# Fitting an antibody Fv to a bacterial four helix bundle protein

A lysine sits at the end of a short loop between helices of the target, a bacterial four helix bundle protein, and both chains of the starting antibody Fv meet around it. Beside it lie hydrophobic side chains and several glutamates.

Target sequence: MEKNKINNEPSRSRADELEERLIDFAVRIIKLSSCLPKTPAGKHTAGQILRSGTSPAPNYGEARGAESHADFVHKVRIVLKELNETSIWLRVIERSRILKPELLTEIIQENNELCRIFTASLATARKGKQ

Starting Fv: VH: EVQLVQSGAEVKKPGESLKISCKGSGYTFSKTTIGWVRQMPGKGLEWMGDIYLPKNTTYYSEKFKVQVTISADKSISTAYLQWSSLKASDTAMYYCARIKGPKRPAYDYWGQGTLVTVSS VL: DIVMTQTPLSLSVTPGQPASISCRSSQSLEYIDGRQILHWYLQKPGQSPQLLIYEASKRFEGVPDRFSGSGSGTDFTLKISRVEAEDVGVYYCMQTLLFPLTFGQGTKVEIK

Predicted structure:
Amino acid sequence: MEKNKINNEPSRSRADELEERLIDFAVRIIKLSSCLPKTPAGKHTAGQILRSGTSPAPNYGEARGAESHADFVHKVRIVLKELNETSIWLRVIERSRILKPELLTEIIQENNELCRIFTASLATARKGKQ
Amino acid sequence: EVQLVQSGAEVKKPGESLKISCKGSGYTFSKTTIGWVRQMPGKGLEWMGDIYLPKNTTYYSEKFKVQVTISADKSISTAYLQWSSLKASDTAMYYCARIKGPKRPAYDYWGQGTLVTVSS
Amino acid sequence: DIVMTQTPLSLSVTPGQPASISCRSSQSLEYIDGRQILHWYLQKPGQSPQLLIYEASKRFEGVPDRFSGSGSGTDFTLKISRVEAEDVGVYYCMQTLLFPLTFGQGTKVEIK
């Protein structure tokens, strides 16, 4: 039985898709930090969100290569911690009246979705047996 | 069809209060932004401020922040621009305009304008 | 504050001839998704402003295809391929990326 490759693309694994999603999020954060004003407050906020928003991707990459369940859970907790911090900085940006709120809607929504995903991942991992 | 209908022209004296309105129809008012733009006679356009209706938050130009209040009543799809004490220098045309949402962060539909004349 | 600078400030055009208006911003208007948060408006005499082009190059509904926009970063252009009598008015560029939102000074277009 043959598949028609012209109209089909292979699916990526869930872990590959999530890693790509975190990389895309990190890129969006880098670009967002570049959009902020060059005032002292803008520079501080840019530096903070740059650090927290770009950390989830590499930490998830390390989690995927974890040698133990405990190592995996530890790295995923770091991913979630950094995503939660990024959420706070996005709200700081919004309330500081820097950018049009319409422009922040999608990145805030993605941050929240990622937080929910990793919260669920931690819950599942803690129920799992070695 | 999307429409923004503003209240009629006003002739006022210095020191008087004024509240002008902008009623939106033909769309979901509460999911949008309403902005206010001033045009002094013979001059260009000046942004005064926005109200972001999903969170009911207001954003002001520093020039106008203490001079006007922007508000809205979502139950009647109406935004407001209000002065507590008008000055002659407030004589201008005032427009409202909407931003639909994240996919189009531009004022797309504008009200017809409200001419405010402040003179003794 | 992002300063928006239009050139020319006034333009006199023979009917049927092209027109070009430049808008420069004091900093990049590119957002994180590559959109240019720069818009063009026409205010015809005695009328409210109307949206022509949003996000630098996207034509708003009902706008004739003789209007086109281009540019990225800090340099933007509005072109009218053949100016008609109904195109008379003042053209404004506007950025809605950073507060405060700012307009260019306007370009008055007249027919010779």

All structures here are predicted, and each mutation's effect is inferred from how a model rates the interface, with nothing measured. Numbering runs sequentially along each chain and follows no antibody scheme. Antibody residues are labelled heavy or light, and the baseline is the best design so far.

## 1. Light Tyr31Met

Light Tyr31Met, in CDR-L1, ranks worse than the starting baseline. Tyrosine rests against target Leu103 and hydrogen bonds to its backbone. Methionine keeps the nonpolar contact but loses the bond, which probably explains the drop.

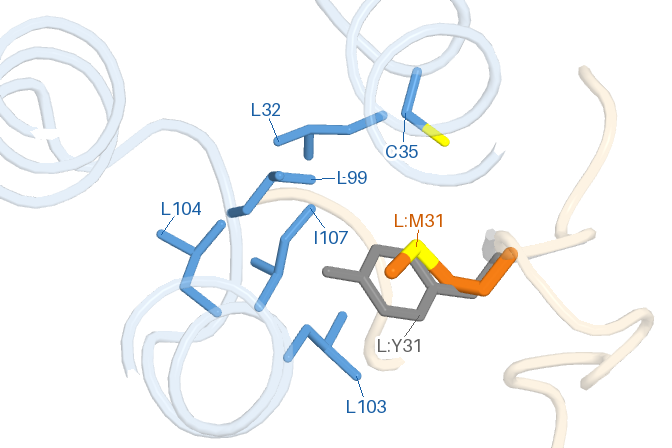
Light Tyr31Met is shown near target Leu32, Leu99 and Leu103, with the old side chain gray, the new one orange and target residues blue. The close-ups each come from a single predicted structure, whose polar contacts are dashed; the text follows the consensus of the predictions, so the two can differ.

## 2. Light Tyr31Asn

The modelled interface also deteriorates with light Tyr31Asn. Asparagine touches target Leu103 without bonding to its backbone, and light Ile32 loses contact with target Lys31. A polar group apparently needs tyrosine's reach to be useful here.

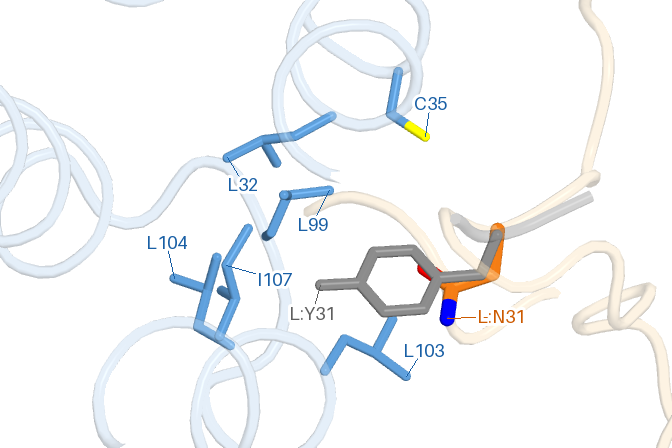
Light Tyr31Asn appears with target Leu32, Leu99 and Leu103.

## 3. Light Leu97Ile

In CDR-L3, light Leu97Ile leaves the ranking about the same and is not kept. Packing shifts from target Leu99 to Leu103, and a main-chain hydrogen bond forms with target Lys100, seemingly an even trade.

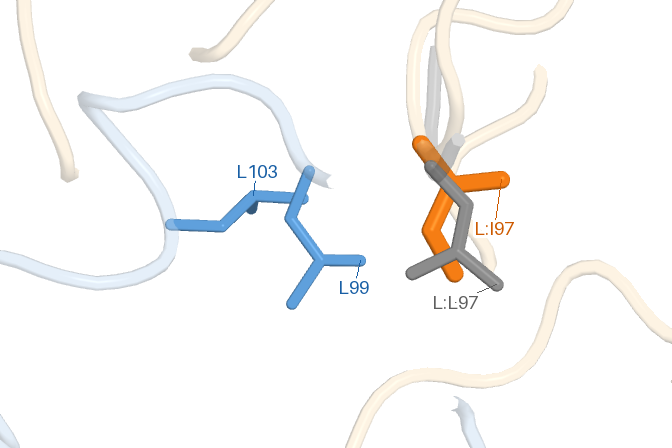
Light Leu97Ile is drawn beside target Leu99 and Leu103.

## 4. Light Leu98Asp

Light Leu98Asp ranks far worse. Leucine nestles against target Ile98 and Leu99, which aspartate only grazes. Light Leu97 also loses target Leu99, and light Phe99 loses target Arg97. A short, charged side chain probably suits this hydrophobic patch poorly and unsettles its neighbours.

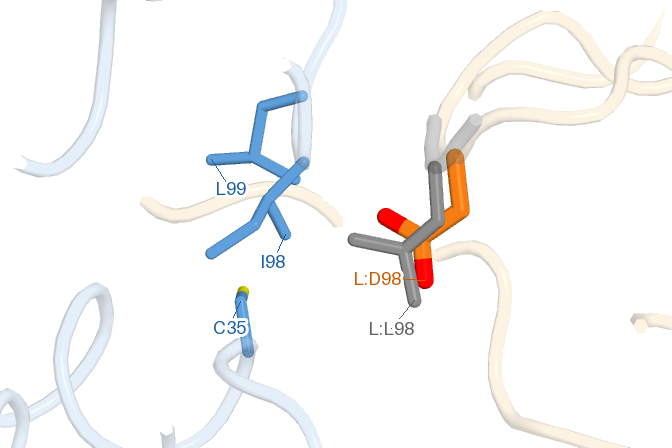
Light Leu98Asp is shown with target Cys35, Ile98 and Leu99.

## 5. Heavy Asp50Ile

With heavy Asp50Ile in CDR-H2, the design ranks worse. Aspartate forms a salt bridge with target Lys100, whereas isoleucine finds no lasting partner. Gains elsewhere, including backbone hydrogen bonds from heavy Pro105 and light Thr96 to that lysine, apparently cannot replace the charge pair.

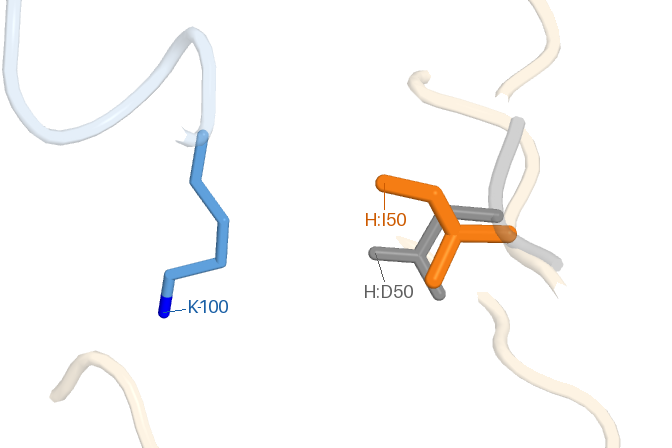
Heavy Asp50Ile appears beside target Lys100.

## 6. Light Glu30Asp

Light Glu30Asp makes little difference, so the baseline stands. Either acid in this CDR-L1 position merely brushes target Cys35, leaving little to lose by shortening it.

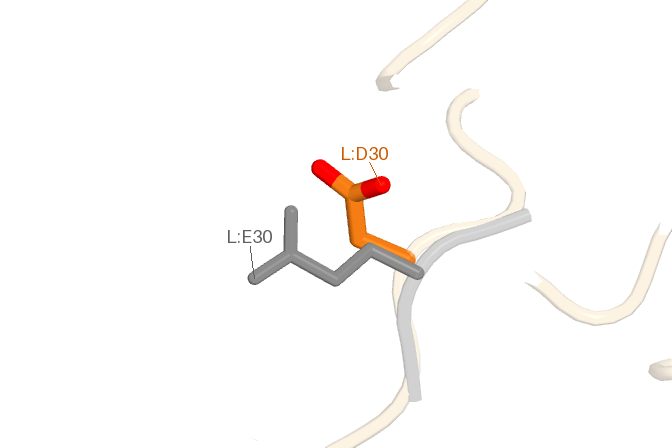
Light Glu30Asp is shown with no target residue near enough to draw.

## 7. Heavy Tyr59Trp

The modelled interface deteriorates sharply with heavy Tyr59Trp in CDR-H2. Both rings lie against target Arg97 and Pro101, so the contacts do not explain the loss. The larger indole may fit less well.

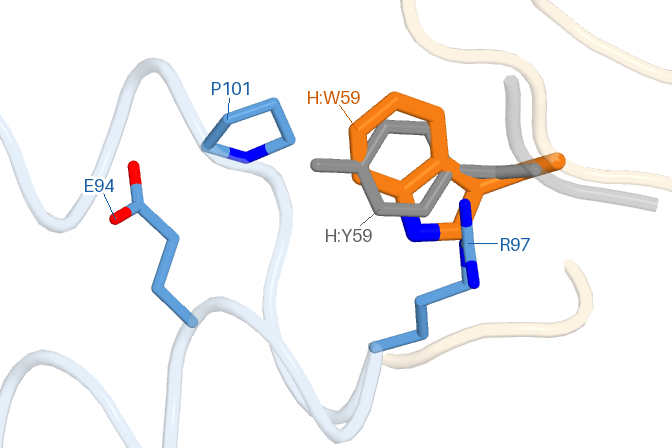
Heavy Tyr59Trp is drawn with target Glu94, Arg97 and Pro101.

## 8. Heavy Ile99Thr

Heavy Ile99Thr, in CDR-H3, ranks better and becomes the baseline. Isoleucine touches target Glu102. Threonine keeps that contact while also packing against target Lys100 and hydrogen bonding to it. The lysine gains a main-chain bond with light Leu97 and loses contact with light Leu101. A small hydroxyl-bearing side chain plausibly suits these charged surroundings better than pure hydrocarbon.

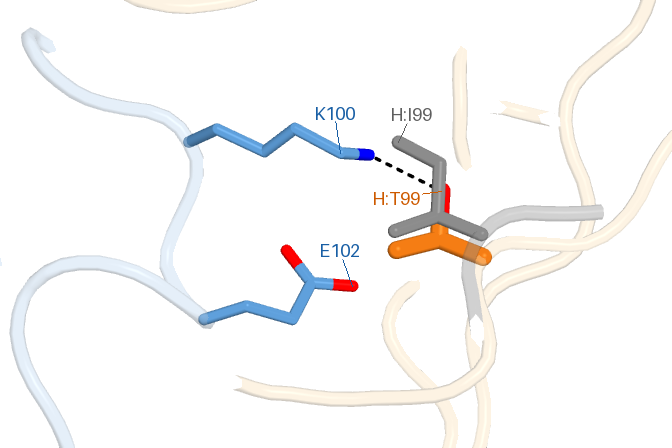
Heavy Ile99Thr is shown with target Lys100 and Glu102.

## 9. Heavy Thr99Ser

Against the new baseline, heavy Thr99Ser ranks worse. Serine hydrogen bonds to target Lys100 and Glu102 but gives up threonine's packing. Despite other new contacts to the lysine, the salt bridges from heavy Asp50 to target Lys100 and from heavy Lys103 to target Glu106 disappear. Threonine's methyl group may help hold this arrangement together.

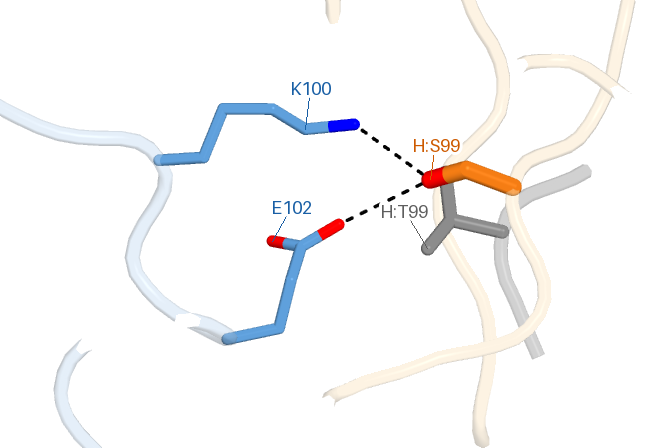
Heavy Thr99Ser appears with target Lys100 and Glu102.

## 10. Heavy Thr57Val

The ranking holds roughly level with heavy Thr57Val, which is not carried forward. Both similarly shaped side chains only skim target Arg97, suggesting that this CDR-H2 hydroxyl contributes little.

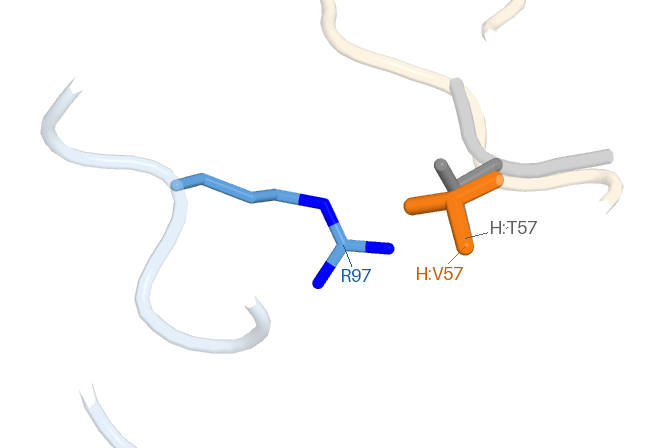
Heavy Thr57Val is drawn near target Arg97.

## 11. Heavy Tyr52Arg

Heavy Tyr52Arg, also in CDR-H2, ranks worse. Tyrosine covers target Pro101 and Glu102. Arginine keeps the proline contact, hydrogen bonds to target Thr105 and forms a salt bridge with target Glu94, but leaves Glu102. Heavy Lys55 meanwhile loses its hold on Glu94, so the new bridge only replaces an existing one.

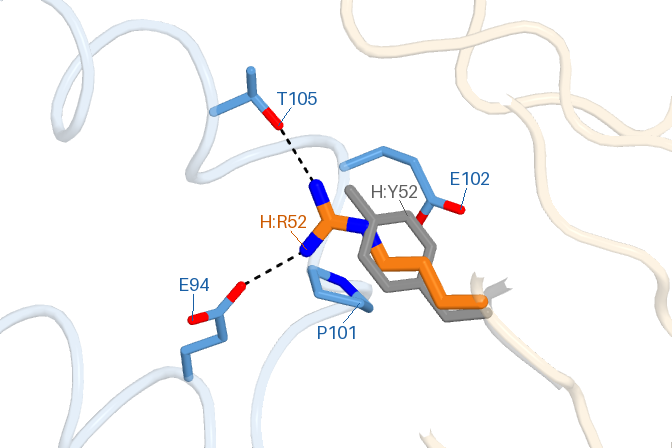
Heavy Tyr52Arg is shown among target Glu94, Pro101, Glu102 and Thr105.

## 12. Heavy Pro102Arg

In CDR-H3, heavy Pro102Arg makes the modelled interface deteriorate. Arginine retains proline's packing against target Thr105 and adds hydrogen bonds to target Thr105 and Gln109, so the contacts offer no explanation. Proline's rigidity may matter to the loop.

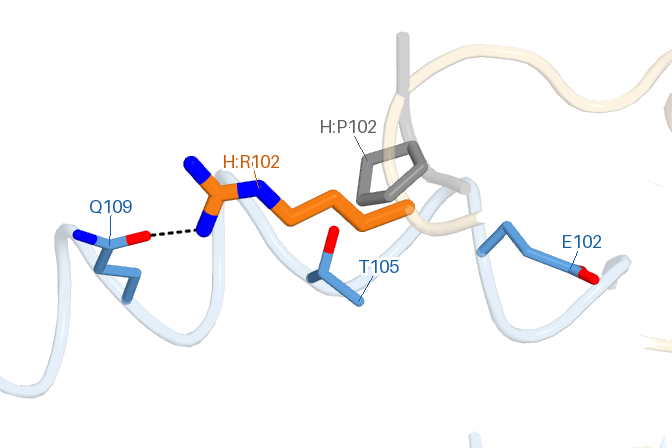
Heavy Pro102Arg appears with target Glu102, Thr105 and Gln109.

## 13. Heavy Tyr59Arg

The design ranks far worse with heavy Tyr59Arg. Contact with target Arg97 survives, but that with target Pro101 goes, and heavy Lys55 parts from target Glu94. Adjacent positive charges may contribute, although tryptophan's result suggests a more specific preference for tyrosine's shape or hydroxyl.

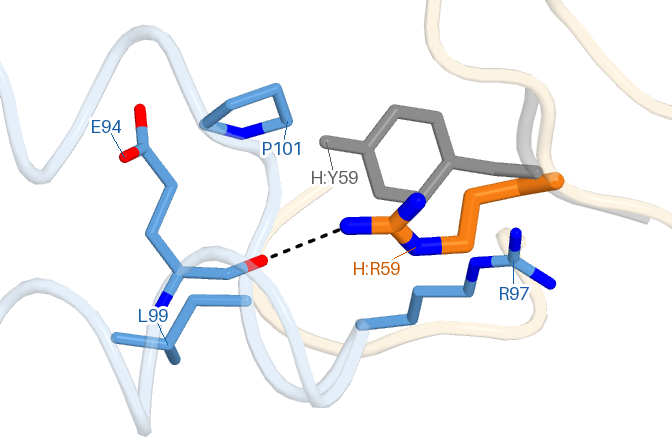
Heavy Tyr59Arg is drawn with target Glu94, Arg97, Leu99 and Pro101.

## 14. Light Thr96Arg

Light Thr96Arg, in CDR-L3, ranks far worse. Threonine sits against target Lys100, but the mutant cannot be placed reliably on the target, so its contacts are unknown. A long cation could both crowd and repel the lysine.

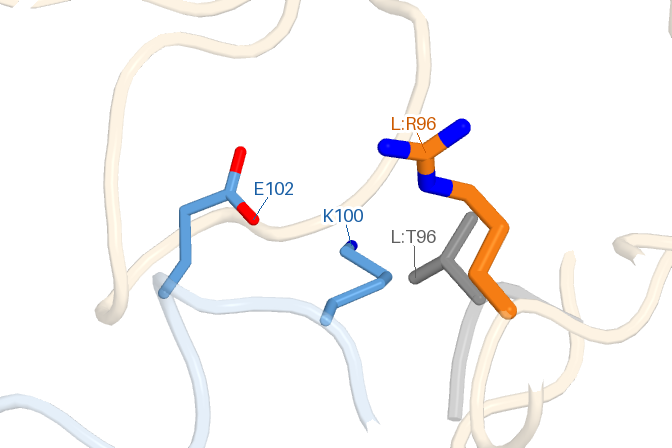
Light Thr96Arg is shown with target Lys100 and Glu102.

## 15. Light Glu30Met

The modelled interface is essentially unchanged by light Glu30Met, and the baseline keeps glutamate. Methionine makes no persistent contact, and losing the faint touch on target Cys35 seems to cost little.

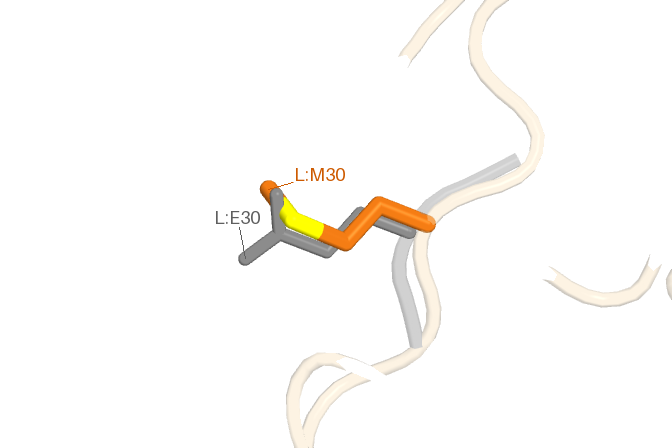
Light Glu30Met appears with no target residue within drawing distance.

## 16. Heavy Tyr52Lys

Heavy Tyr52Lys ranks about level with the baseline and is not adopted. Lysine preserves tyrosine's packing against target Pro101 and Glu102, presumably through its methylene chain. Heavy Lys55 loses target Glu94, as it does with Tyr52Arg, so arginine's poorer result may owe more to losing Glu102.

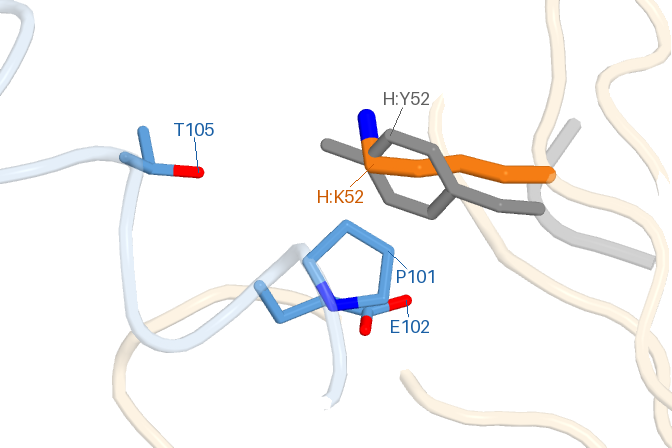
Heavy Tyr52Lys is drawn beside target Pro101, Glu102 and Thr105.

## 17. Light Gly34Asp

The modelled interface improves with light Gly34Asp in CDR-L1, and the mutation is kept. Where glycine has no stable contact, aspartate forms a salt bridge with target Lys31, as light Glu30 now does too. Light Tyr31 gains packing against target Leu32 and Leu99, while light Ile32 leaves target Lys31 and Leu32. Light Asp33 also no longer lies close to the like-charged target Glu106. The benefit may come from both the charge pairing and the resettled loop.

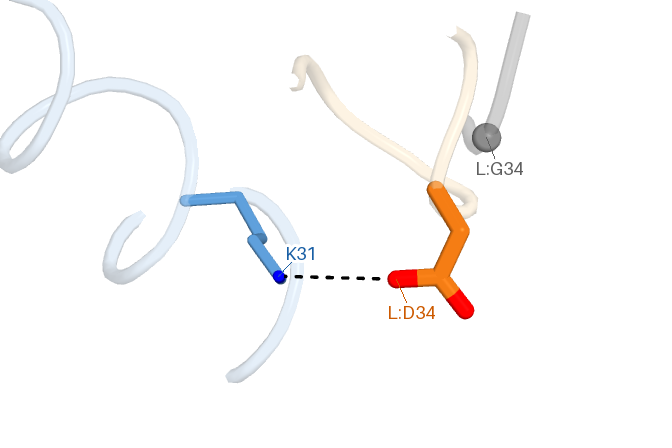
Light Gly34Asp is shown beside target Lys31.

## The final design

The best design carries heavy Ile99Thr and light Gly34Asp. It ranks far better than the start, and its interface is predicted with confidence.

Final Fv: VH: EVQLVQSGAEVKKPGESLKISCKGSGYTFSKTTIGWVRQMPGKGLEWMGDIYLPKNTTYYSEKFKVQVTISADKSISTAYLQWSSLKASDTAMYYCARTKGPKRPAYDYWGQGTLVTVSS VL: DIVMTQTPLSLSVTPGQPASISCRSSQSLEYIDDRQILHWYLQKPGQSPQLLIYEASKRFEGVPDRFSGSGSGTDFTLKISRVEAEDVGVYYCMQTLLFPLTFGQGTKVEIK

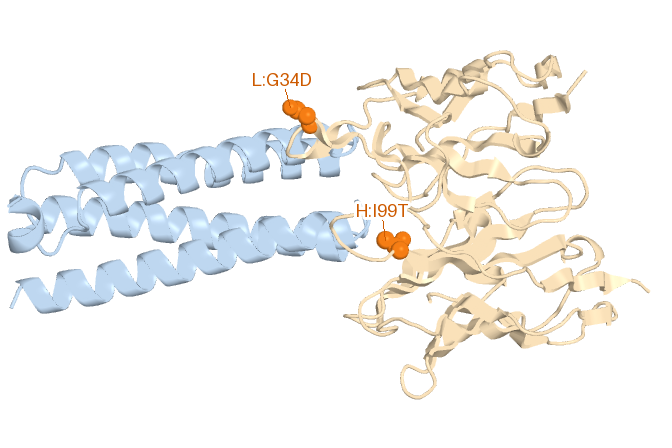
The whole final complex shows the target in pale blue and the binder in pale orange, with heavy Ile99Thr and light Gly34Asp as orange spheres.

## What this target wants

The predictions favor a snug, polar setting for target Lys100, with an acid at heavy 50 and threonines at heavy 99 and light 96. They also favor an acid at light 34, facing target Lys31.

On the nonpolar surface, they favor light Leu98 against target Ile98 and Leu99, light Tyr31 reaching the backbone of target Leu103, and heavy Tyr59 across target Arg97 and Pro101. Heavy 52 appears to need a side chain that covers target Pro101 and Glu102, as tyrosine and lysine do, and heavy 102 fares better as proline than as arginine. Heavy 57 and light 97 tolerate conservative swaps. Light 30 is tolerant too, but its trials precede its salt bridge with target Lys31.

The predictions argue most strongly against aspartate at light 98, arginine at light 96, and tryptophan or arginine at heavy 59. They also caution against gaining hydrogen bonds at the expense of existing packing or salt bridges.